The starting design is a helical minibinder of 64 residues, modelled against bacterial ribosomal RNA large subunit methyltransferase H.

Target sequence: MKIRLISIGRTEDDYIRIGAEHFIRQLRVYNPLEEIRIKGVKAGVREDVSKSLDLEGEKILKRLNPRDRVILLDRLGKGMTSEAFACFLDEALKAPVRSVSFVIGSAEGVSGSIRKRSDGILSLSKMTLTHELTRLLLLEQIYRGFTILRGKRYHR

Starting binder sequence: SVPEEARAAMDAADPPDFPFRYMTAVPVFHRHGILTQEEARELFRLILAGDLEGTRARFRRLEQ

Predicted structure:
């Protein structure tokens, strides 16, 4: 089973990118990870944001397989403890799915088509987080999940 | 002083607070000019190294 991370946009701060790379290296000891960065669709000053989101949604959908378990990151989603998230990862590793695909949209969110496709919606914080910070924090939580499953001292 | 937004982000972190809590706050401090880019990078280095006490000490100085 493969974990995939599909995100819209780029990391602007180098220390955030470096942190994400750190957790990618750490978690790859436990499980394969594919990262897919998709360029955001820029909306003009007077343009409808929903059209930009629909175009981004089409790009995301092209990267998804019908048998993928898709988890959307959204602050209004379900919160989990780190232990609950570790259990979620453990169940996903045992399930007959092609991959678990985490989706992080732009600052404006995602299209309705992505919400409809999603099998679950996960919240990392009730606060509004930038997409680059959401990406970093998700990677850290995935790594932490594996350390919990393997009884490593990282989680306290 | 530290913007209320950064403190609220640190307090709202739901998983165990290290390193999640501090990684949440650093970009906010950087955006508001409390940290330079190099200071943010050094603080992330402490966080990624798992240096909880060093990280806490640096955040206490920022709140002074």
């Amino acid at each position: 089973m493969k974990i995939r991370l599909i995100s819209i946009g780029r990391t602007e701060d180098d220390y955030i990118r470096i942190g994400a790379e750190h957790f990618i290296r750490q978690l790859r000891v436990y499980n394969p990870l594919e990262e897919i960065r998709i360029k955001g669709v820029k909306a003009g000053v007077r343009e409808d944001v929903s059209k930009s989101l629909d175009l981004e949604g089409e790009k995301i959908l092209k990267r998804l397989n019908p048998r993928d378990r898709v988890i959307l990151l959204d602050r209004l989603g379900k919160g989990m403890t780190s232990e609950a998230f570790a259990c979620f990862l453990d169940e996903a590793l045992k399930a007959p799915v092609r991959s678990v695909s985490f989706v992080i949209g732009s600052a404006e969110g995602v299209s309705g088509s992505i919400r409809k496709r999603s099998d679950g919606i996960l919240s990392l914080s009730k606060m509004t987080l930038t997409h680059e910070l959401t990406r970093l924090l998700l990677l850290e939580q995935i790594y932490r999940g594996f350390t919990i499953l393997r009884g490593k001292r990282y989680h306290r | 002083s530290v913007p209320e937004e950064a403190r609220a982000a640190m307090d709202a972190a739901d998983p165990p607070d290290f390193p999640f809590r501090y990684m949440t706050a650093v970009p906010v401090f950087h955006r508001h000019g409390i940290l330079t880019q190099e200071e943010a990078r050094e603080l992330f280095r402490l966080i990624l190294a798992g240096d909880l006490e060093g990280t806490r000490a640096r955040f206490r100085r920022l709140e002074q």

All structures and binding effects described here, however plausible, are computed rather than measured.

The binder sits on a largely helical surface, mainly through its second and third helices. In helix 2, binder P19, F20, M23 and P27 cover a patch formed by target I16, F23, L124, L133, L136, L137, E140 and Q141. Binder V26, H30, A40, R41 and F44 surround target Y15, to which H30 also makes a hydrogen bond. In helix 3, binder Q37 and R41 make polar contacts with target D14, and binder L48 lies against target G19, H22 and F23. Nearer the N terminus, binder A12, P15 and F18 meet target M127, Q141 and R144, respectively. Each step is compared with its parent, the best design up to that point.

Carrying T24I, the binder forms an interaction with the target that is predicted to be stronger than that of the parent. Binder T24, in helix 2, only grazes target L129, L133 and L137, whereas I24 settles against L137. Isoleucine keeps the branched shape of threonine but is larger and lacks the hydroxyl, which probably suits this leucine-rich surface. The gain comes even though binder V26 loses contact with target Y15 and binder Q37 loses its hydrogen bond to target D14. T24I is carried forward.

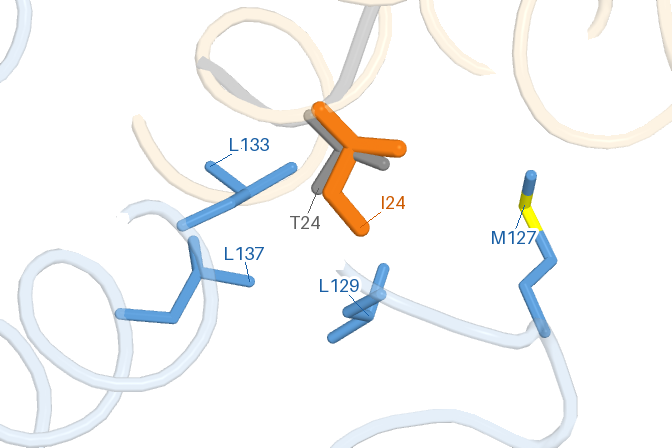
T24I is shown with target M127, L129, L133 and L137, with the old side chain in gray, the new one in orange and target residues in blue. Only one of the repeated predictions is pictured each time, with dashes for its possible hydrogen bonds; a bond that most other predictions lack is treated as absent in the text.

The modelled complex with the binder bearing P15E is likely no different in strength from that of the parent. This loop position has no stable target contact in the T24I parent, and glutamate gains none. The added charge appears to find neither a partner nor a conflict, and the edit is not kept.

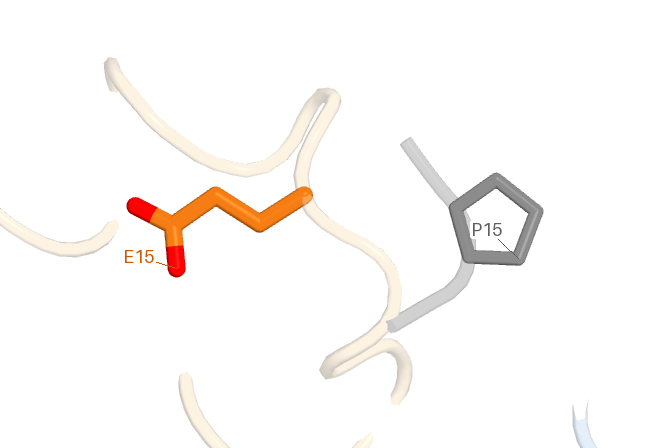
P15E is shown with the old binder laid onto the new pose and no target residue near enough to draw.

Computationally, the binder carrying Q37K binds comparably to the parent. Binder Q37, in helix 3, now only brushes target D14, and lysine similarly skims target D13 and D14. A positive charge might be expected to suit these aspartates, but no salt bridge forms, perhaps because the flexible side chain remains mostly solvated. The parent is retained.

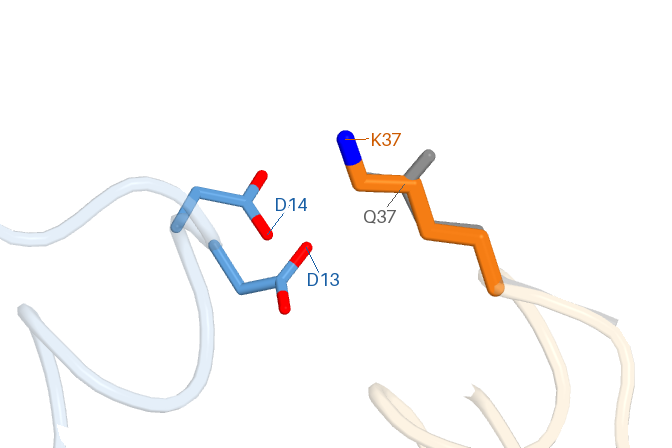
Q37K is shown beside target D13 and D14.

With H30G, the predicted interaction is far weaker than that of the parent. Binder H30, in helix 2, both rests against target Y15 and hydrogen bonds to it, whereas the glycine variant cannot be placed reliably on the target. Glycine removes the ring that makes these contacts and also tends to destabilize helices, so either effect may contribute. H30 stays.

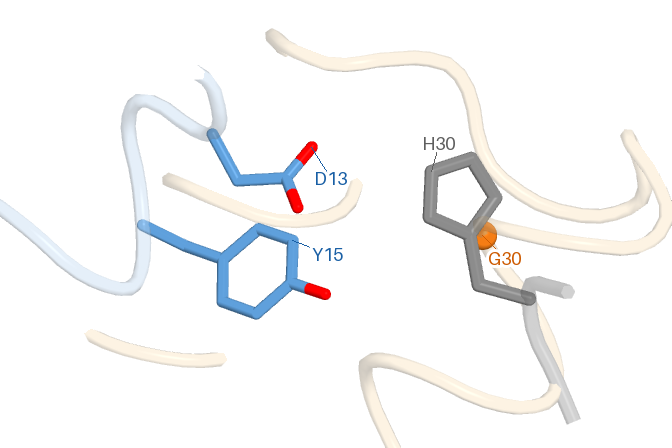
H30G is shown with target D13 and Y15.

The complex formed with F20L+T55V is predicted to be looser than that of the parent. Binder F20, in helix 2, spans target L124, L137 and Q141, while leucine reaches only L137. Binder position 55, in helix 4, has no lasting contact as either residue. Elsewhere, binder A9 gains contact with target M127 and binder P19 loses contact with target E140. Reduced coverage at position 20 is a plausible cause, but this step does not separate the edits. Neither is kept.

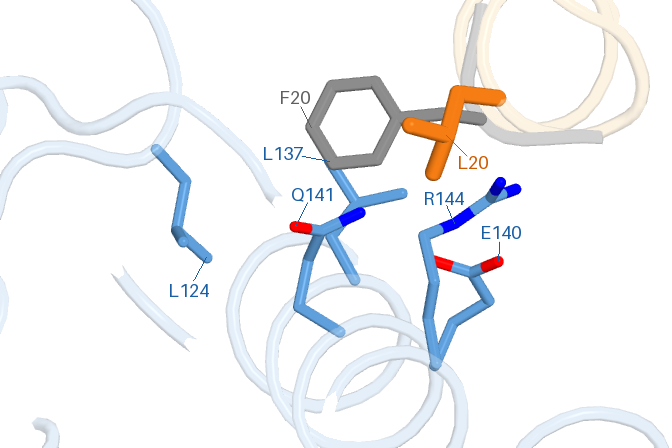
F20L is shown with target L124, L137, E140, Q141 and R144.

In the calculations, the binder carrying E5Q binds about as well as the parent. Both glutamate and glutamine at this helix 1 position lie against target M127. The side chains are nearly the same shape, and contact with a neutral methionine presumably has little need of the charge. The parent is unchanged.

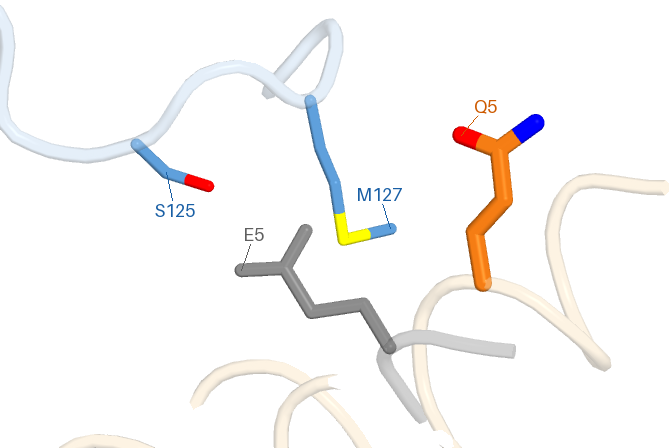
E5Q is shown near target S125 and M127.

Carrying P16A+F44L, the binder is expected to interact with the target far more weakly than the parent does. In the parent, loop residue P16 lies at the fringe of target R144, H155 and R156, while binder F44, in helix 3, bridges target Y15 and L136. The variant has no dependable binding pose. Leucine may be too small to replace the aromatic ring, and losing proline may loosen the loop, but their shares in the loss are unresolved. Both edits are dropped.

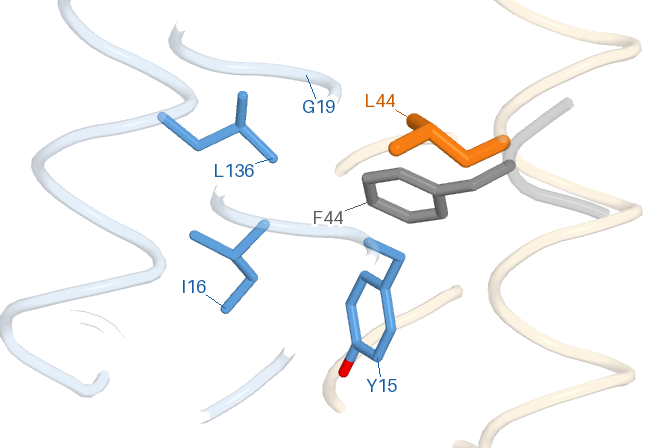
F44L is shown with target Y15, I16, G19 and L136.

The modelled complex bearing P19E is likely much looser than that of the parent. Binder P19, at the start of helix 2, sits against target E140. Glutamate there touches target Y154 and forms a salt bridge with target R144, but it also brings a negative charge close to E140. The pose shifts, so that binder A12 meets target M127 and binder D17 hydrogen bonds to target S82 and Q141. Meanwhile, binder F18 loses its backbone hydrogen bond to target R144, and binder P27 and R41 pull away from target I16 and Y15, respectively. Repulsion and displacement seem to outweigh the new contacts, and P19 stays.

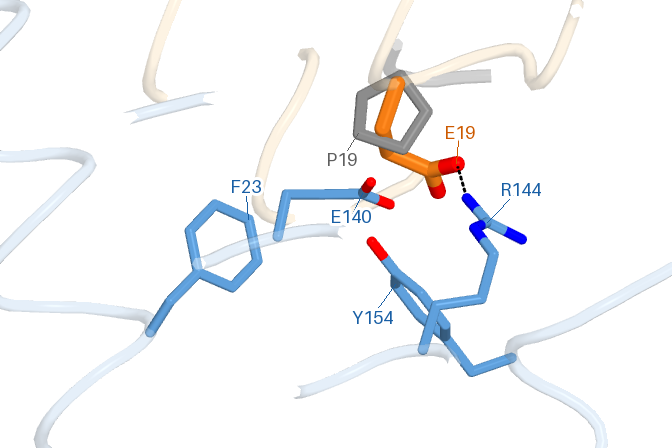
P19E is shown with target F23, E140, R144 and Y154.

Computationally, the binder carrying P16E+P27A binds more favorably than the parent. Where binder P16 makes only glancing contact, E16 forms a backbone hydrogen bond to target R144 and a salt bridge with target R156. In helix 2, binder A27 keeps the proline's contact with target L133 but gives up target I16. An acidic residue plausibly suits the nearby arginines, and alanine generally fits within a helix better than proline, although neither edit is tested alone. Both join T24I in the new parent.

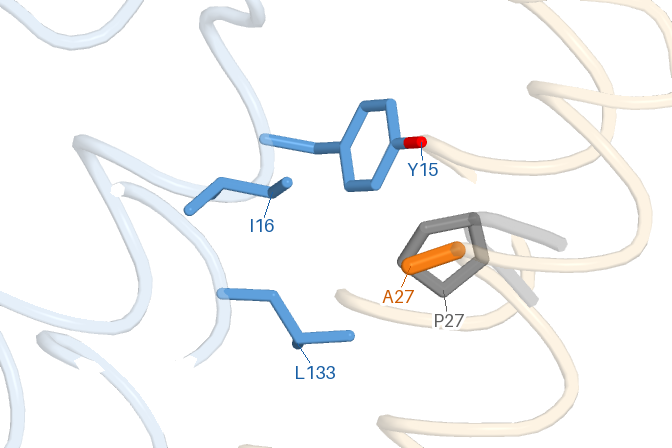
P27A is shown with target Y15, I16 and L133.

With F20L alone, the predicted interaction is weaker than that of the parent. Of target L124, L137 and Q141, all contacted by binder F20, leucine this time retains only Q141. The surviving contact differs from that seen with F20L+T55V, but both steps suggest that leucine cannot span the patch covered by the ring. F20 is retained.

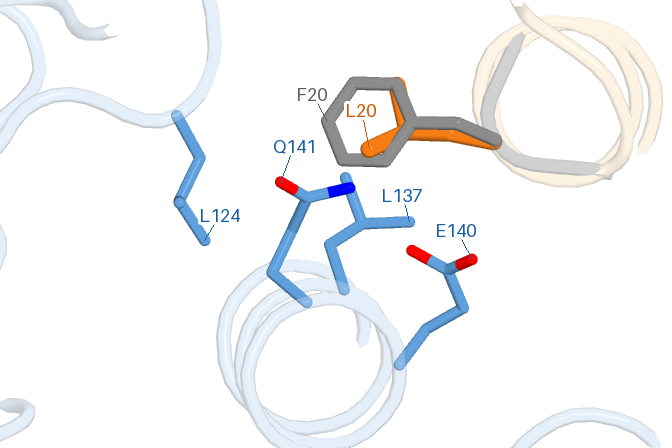
F20L is shown with target L124, L137, E140 and Q141.

The complex formed with F20M+H30G is predicted to be far looser than that of the parent. Binder M20 preserves the contacts with target L124, L137 and Q141, whereas binder G30 loses both the packing and the hydrogen bond with target Y15. Because H30G alone causes a large loss in an earlier parent, it could account for this result. The effect of methionine itself remains uncertain, and neither edit is kept.

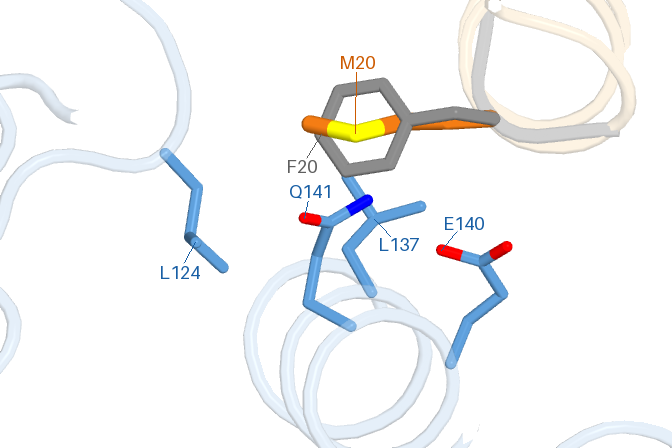
F20M is shown with target L124, L137, E140 and Q141.

As modelled, the binder carrying Y22F binds comparably to the parent. Although this position lies in helix 2, neither side chain makes persistent contact with the target. The tyrosine hydroxyl therefore seems to matter little to the interface, and the parent stands.

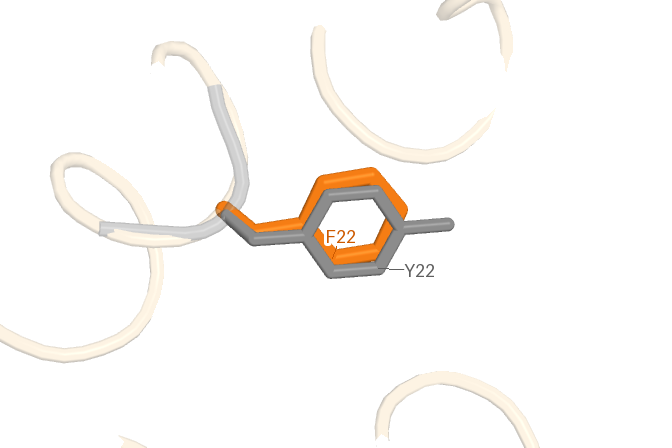
Y22F is shown with no target residue close enough to draw.

Carrying F44R, the binder forms a far weaker predicted interaction than the parent. Binder F44 lies against target Y15 and L136, and the arginine variant yields no trustworthy pose. Placing a charged group among these largely nonpolar side chains would probably cost hydration while sacrificing the fit of the phenyl ring. This step isolates position 44 as sensitive, and F44 stays.

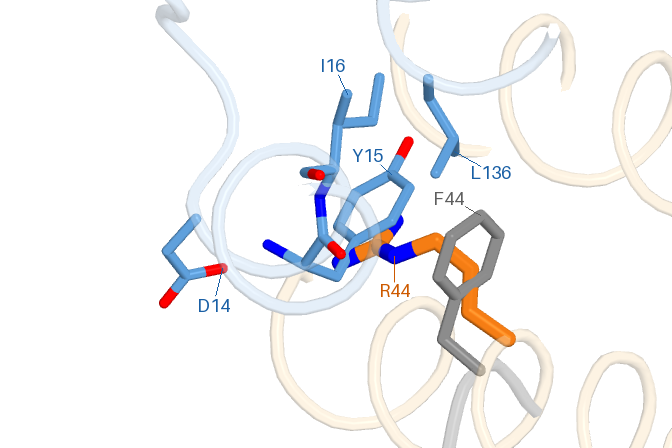
F44R is shown laid onto the parent's pose, with target D14, Y15, I16 and L136.

The computed complex bearing F20M+L48S is likely much looser than that of the parent. In the parent, binder F20 covers target L124, L137 and Q141, and binder L48, in helix 3, fits against target I18, G19, H22 and F23. The variant's placement is too uncertain to assign contacts. A small polar serine could leave the latter patch uncovered, but a contribution from F20M cannot be excluded. Both edits are dropped.

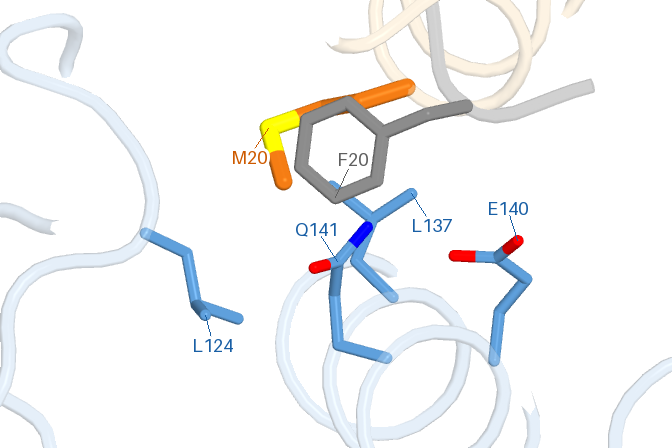
F20M is shown among target L124, L137, E140 and Q141.

Computationally, the binder carrying R31M+L48M binds less favorably than the parent. Binder position 31, in helix 2, touches target T130 as either arginine or methionine. Binder M48 keeps target G19, H22 and F23 but no longer reaches I18. Unbranched methionine may fill this site less well than leucine, although removing the charge at position 31 may also matter. The parent is retained.

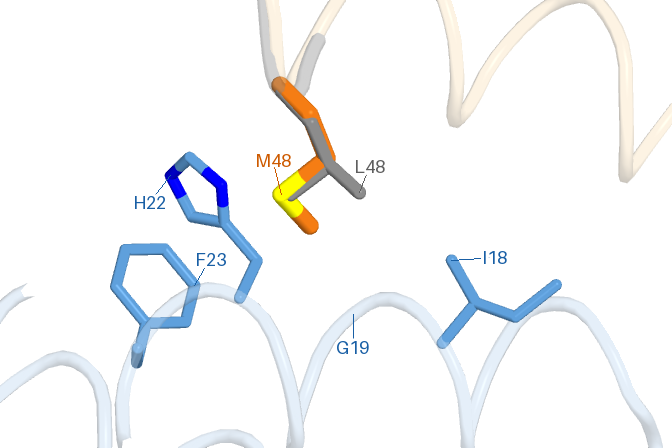
L48M is shown with target I18, G19, H22 and F23.

With L48Q, the interaction is predicted to be far weaker than that of the parent. Binder Q48 gains a hydrogen bond to target H22 and still lies against H22 and F23, but it loses target I18 and G19. Since glycine has no side chain, G19 probably leaves a hollow that favors a nonpolar group, and the new hydrogen bond apparently does not compensate for poorer filling. L48 stays.

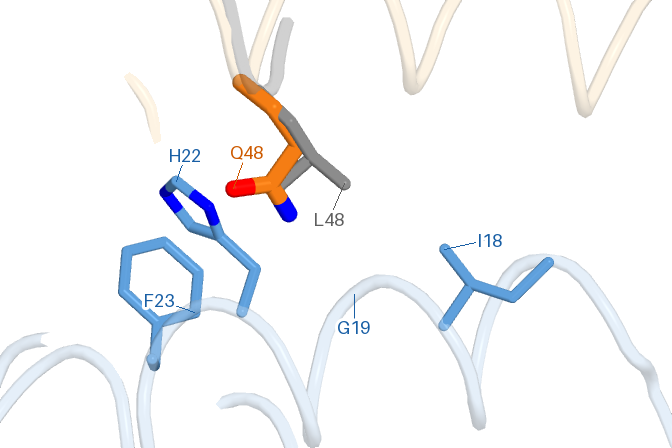
L48Q is shown with target I18, G19, H22 and F23.

The modelled complex bearing P3V is likely tighter than that of the parent. Neither proline nor valine at this position in binder helix 1 makes stable contact with the target, so the contacts do not explain the gain. P3V is carried forward.

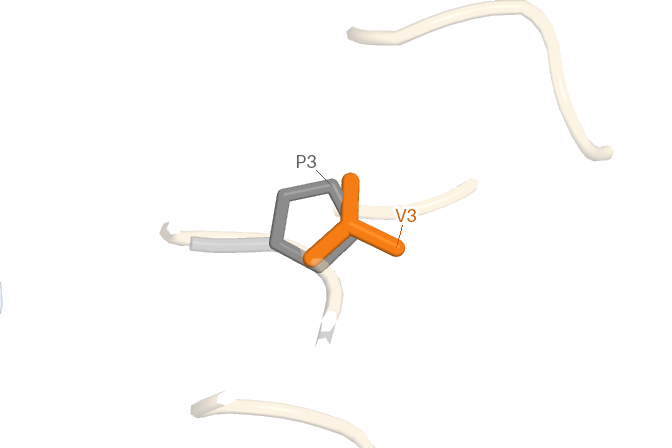
P3V is shown with no target residue near enough to draw.

The best design overall carries P3V+P16E+T24I+P27A. Its interface is modelled with confidence, and its predicted binding is far better than that of the starting design.

Final binder sequence: SVVEEARAAMDAADPEDFPFRYMIAVAVFHRHGILTQEEARELFRLILAGDLEGTRARFRRLEQ

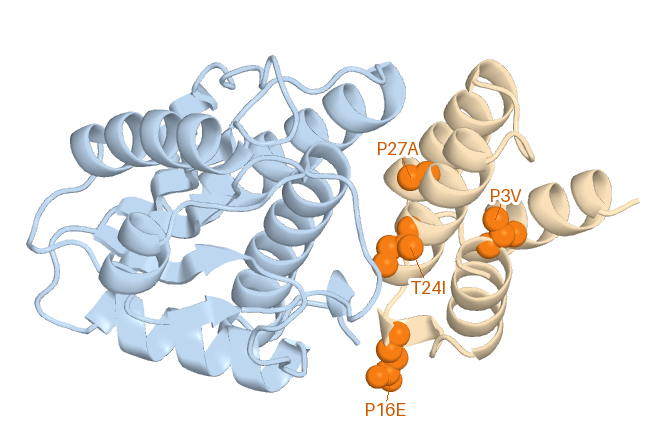
The whole final complex is shown with the target in pale blue, the binder in pale orange and the side chains that differ from the start as orange spheres.

The predictions favor a binder that covers this target's nonpolar surface closely and pairs with the charges around it. The clearest preferences are for binder H30, which packs and hydrogen bonds with target Y15; an aromatic F44 against target Y15 and L136; a broad F20 across target L124, L137 and Q141; and a branched, nonpolar L48 over target I18, G19, H22 and F23. Hydrophobic isoleucine is favored over threonine at binder position 24, where it meets target M127 and L137 in the final model. Binder E16, near target R144 and R156, and A27, on target L133, are favored as a pair, although E16 touches R156 without a salt bridge in the final model. Binder V3 is favored for reasons the contacts do not reveal. Binder M23 and A40 add packing, and binder R41 forms a salt bridge with target D14, but these positions are untested.

The predictions argue against reducing binder F20 to leucine, stripping the side chain from H30, putting a charge at position 44 or a polar group at position 48, and placing an acid at position 19 beside target E140. The edits tried at binder positions 5, 15, 22 and 37 make little predicted difference, and new polar contacts are not favored where they come at the expense of the existing nonpolar fit.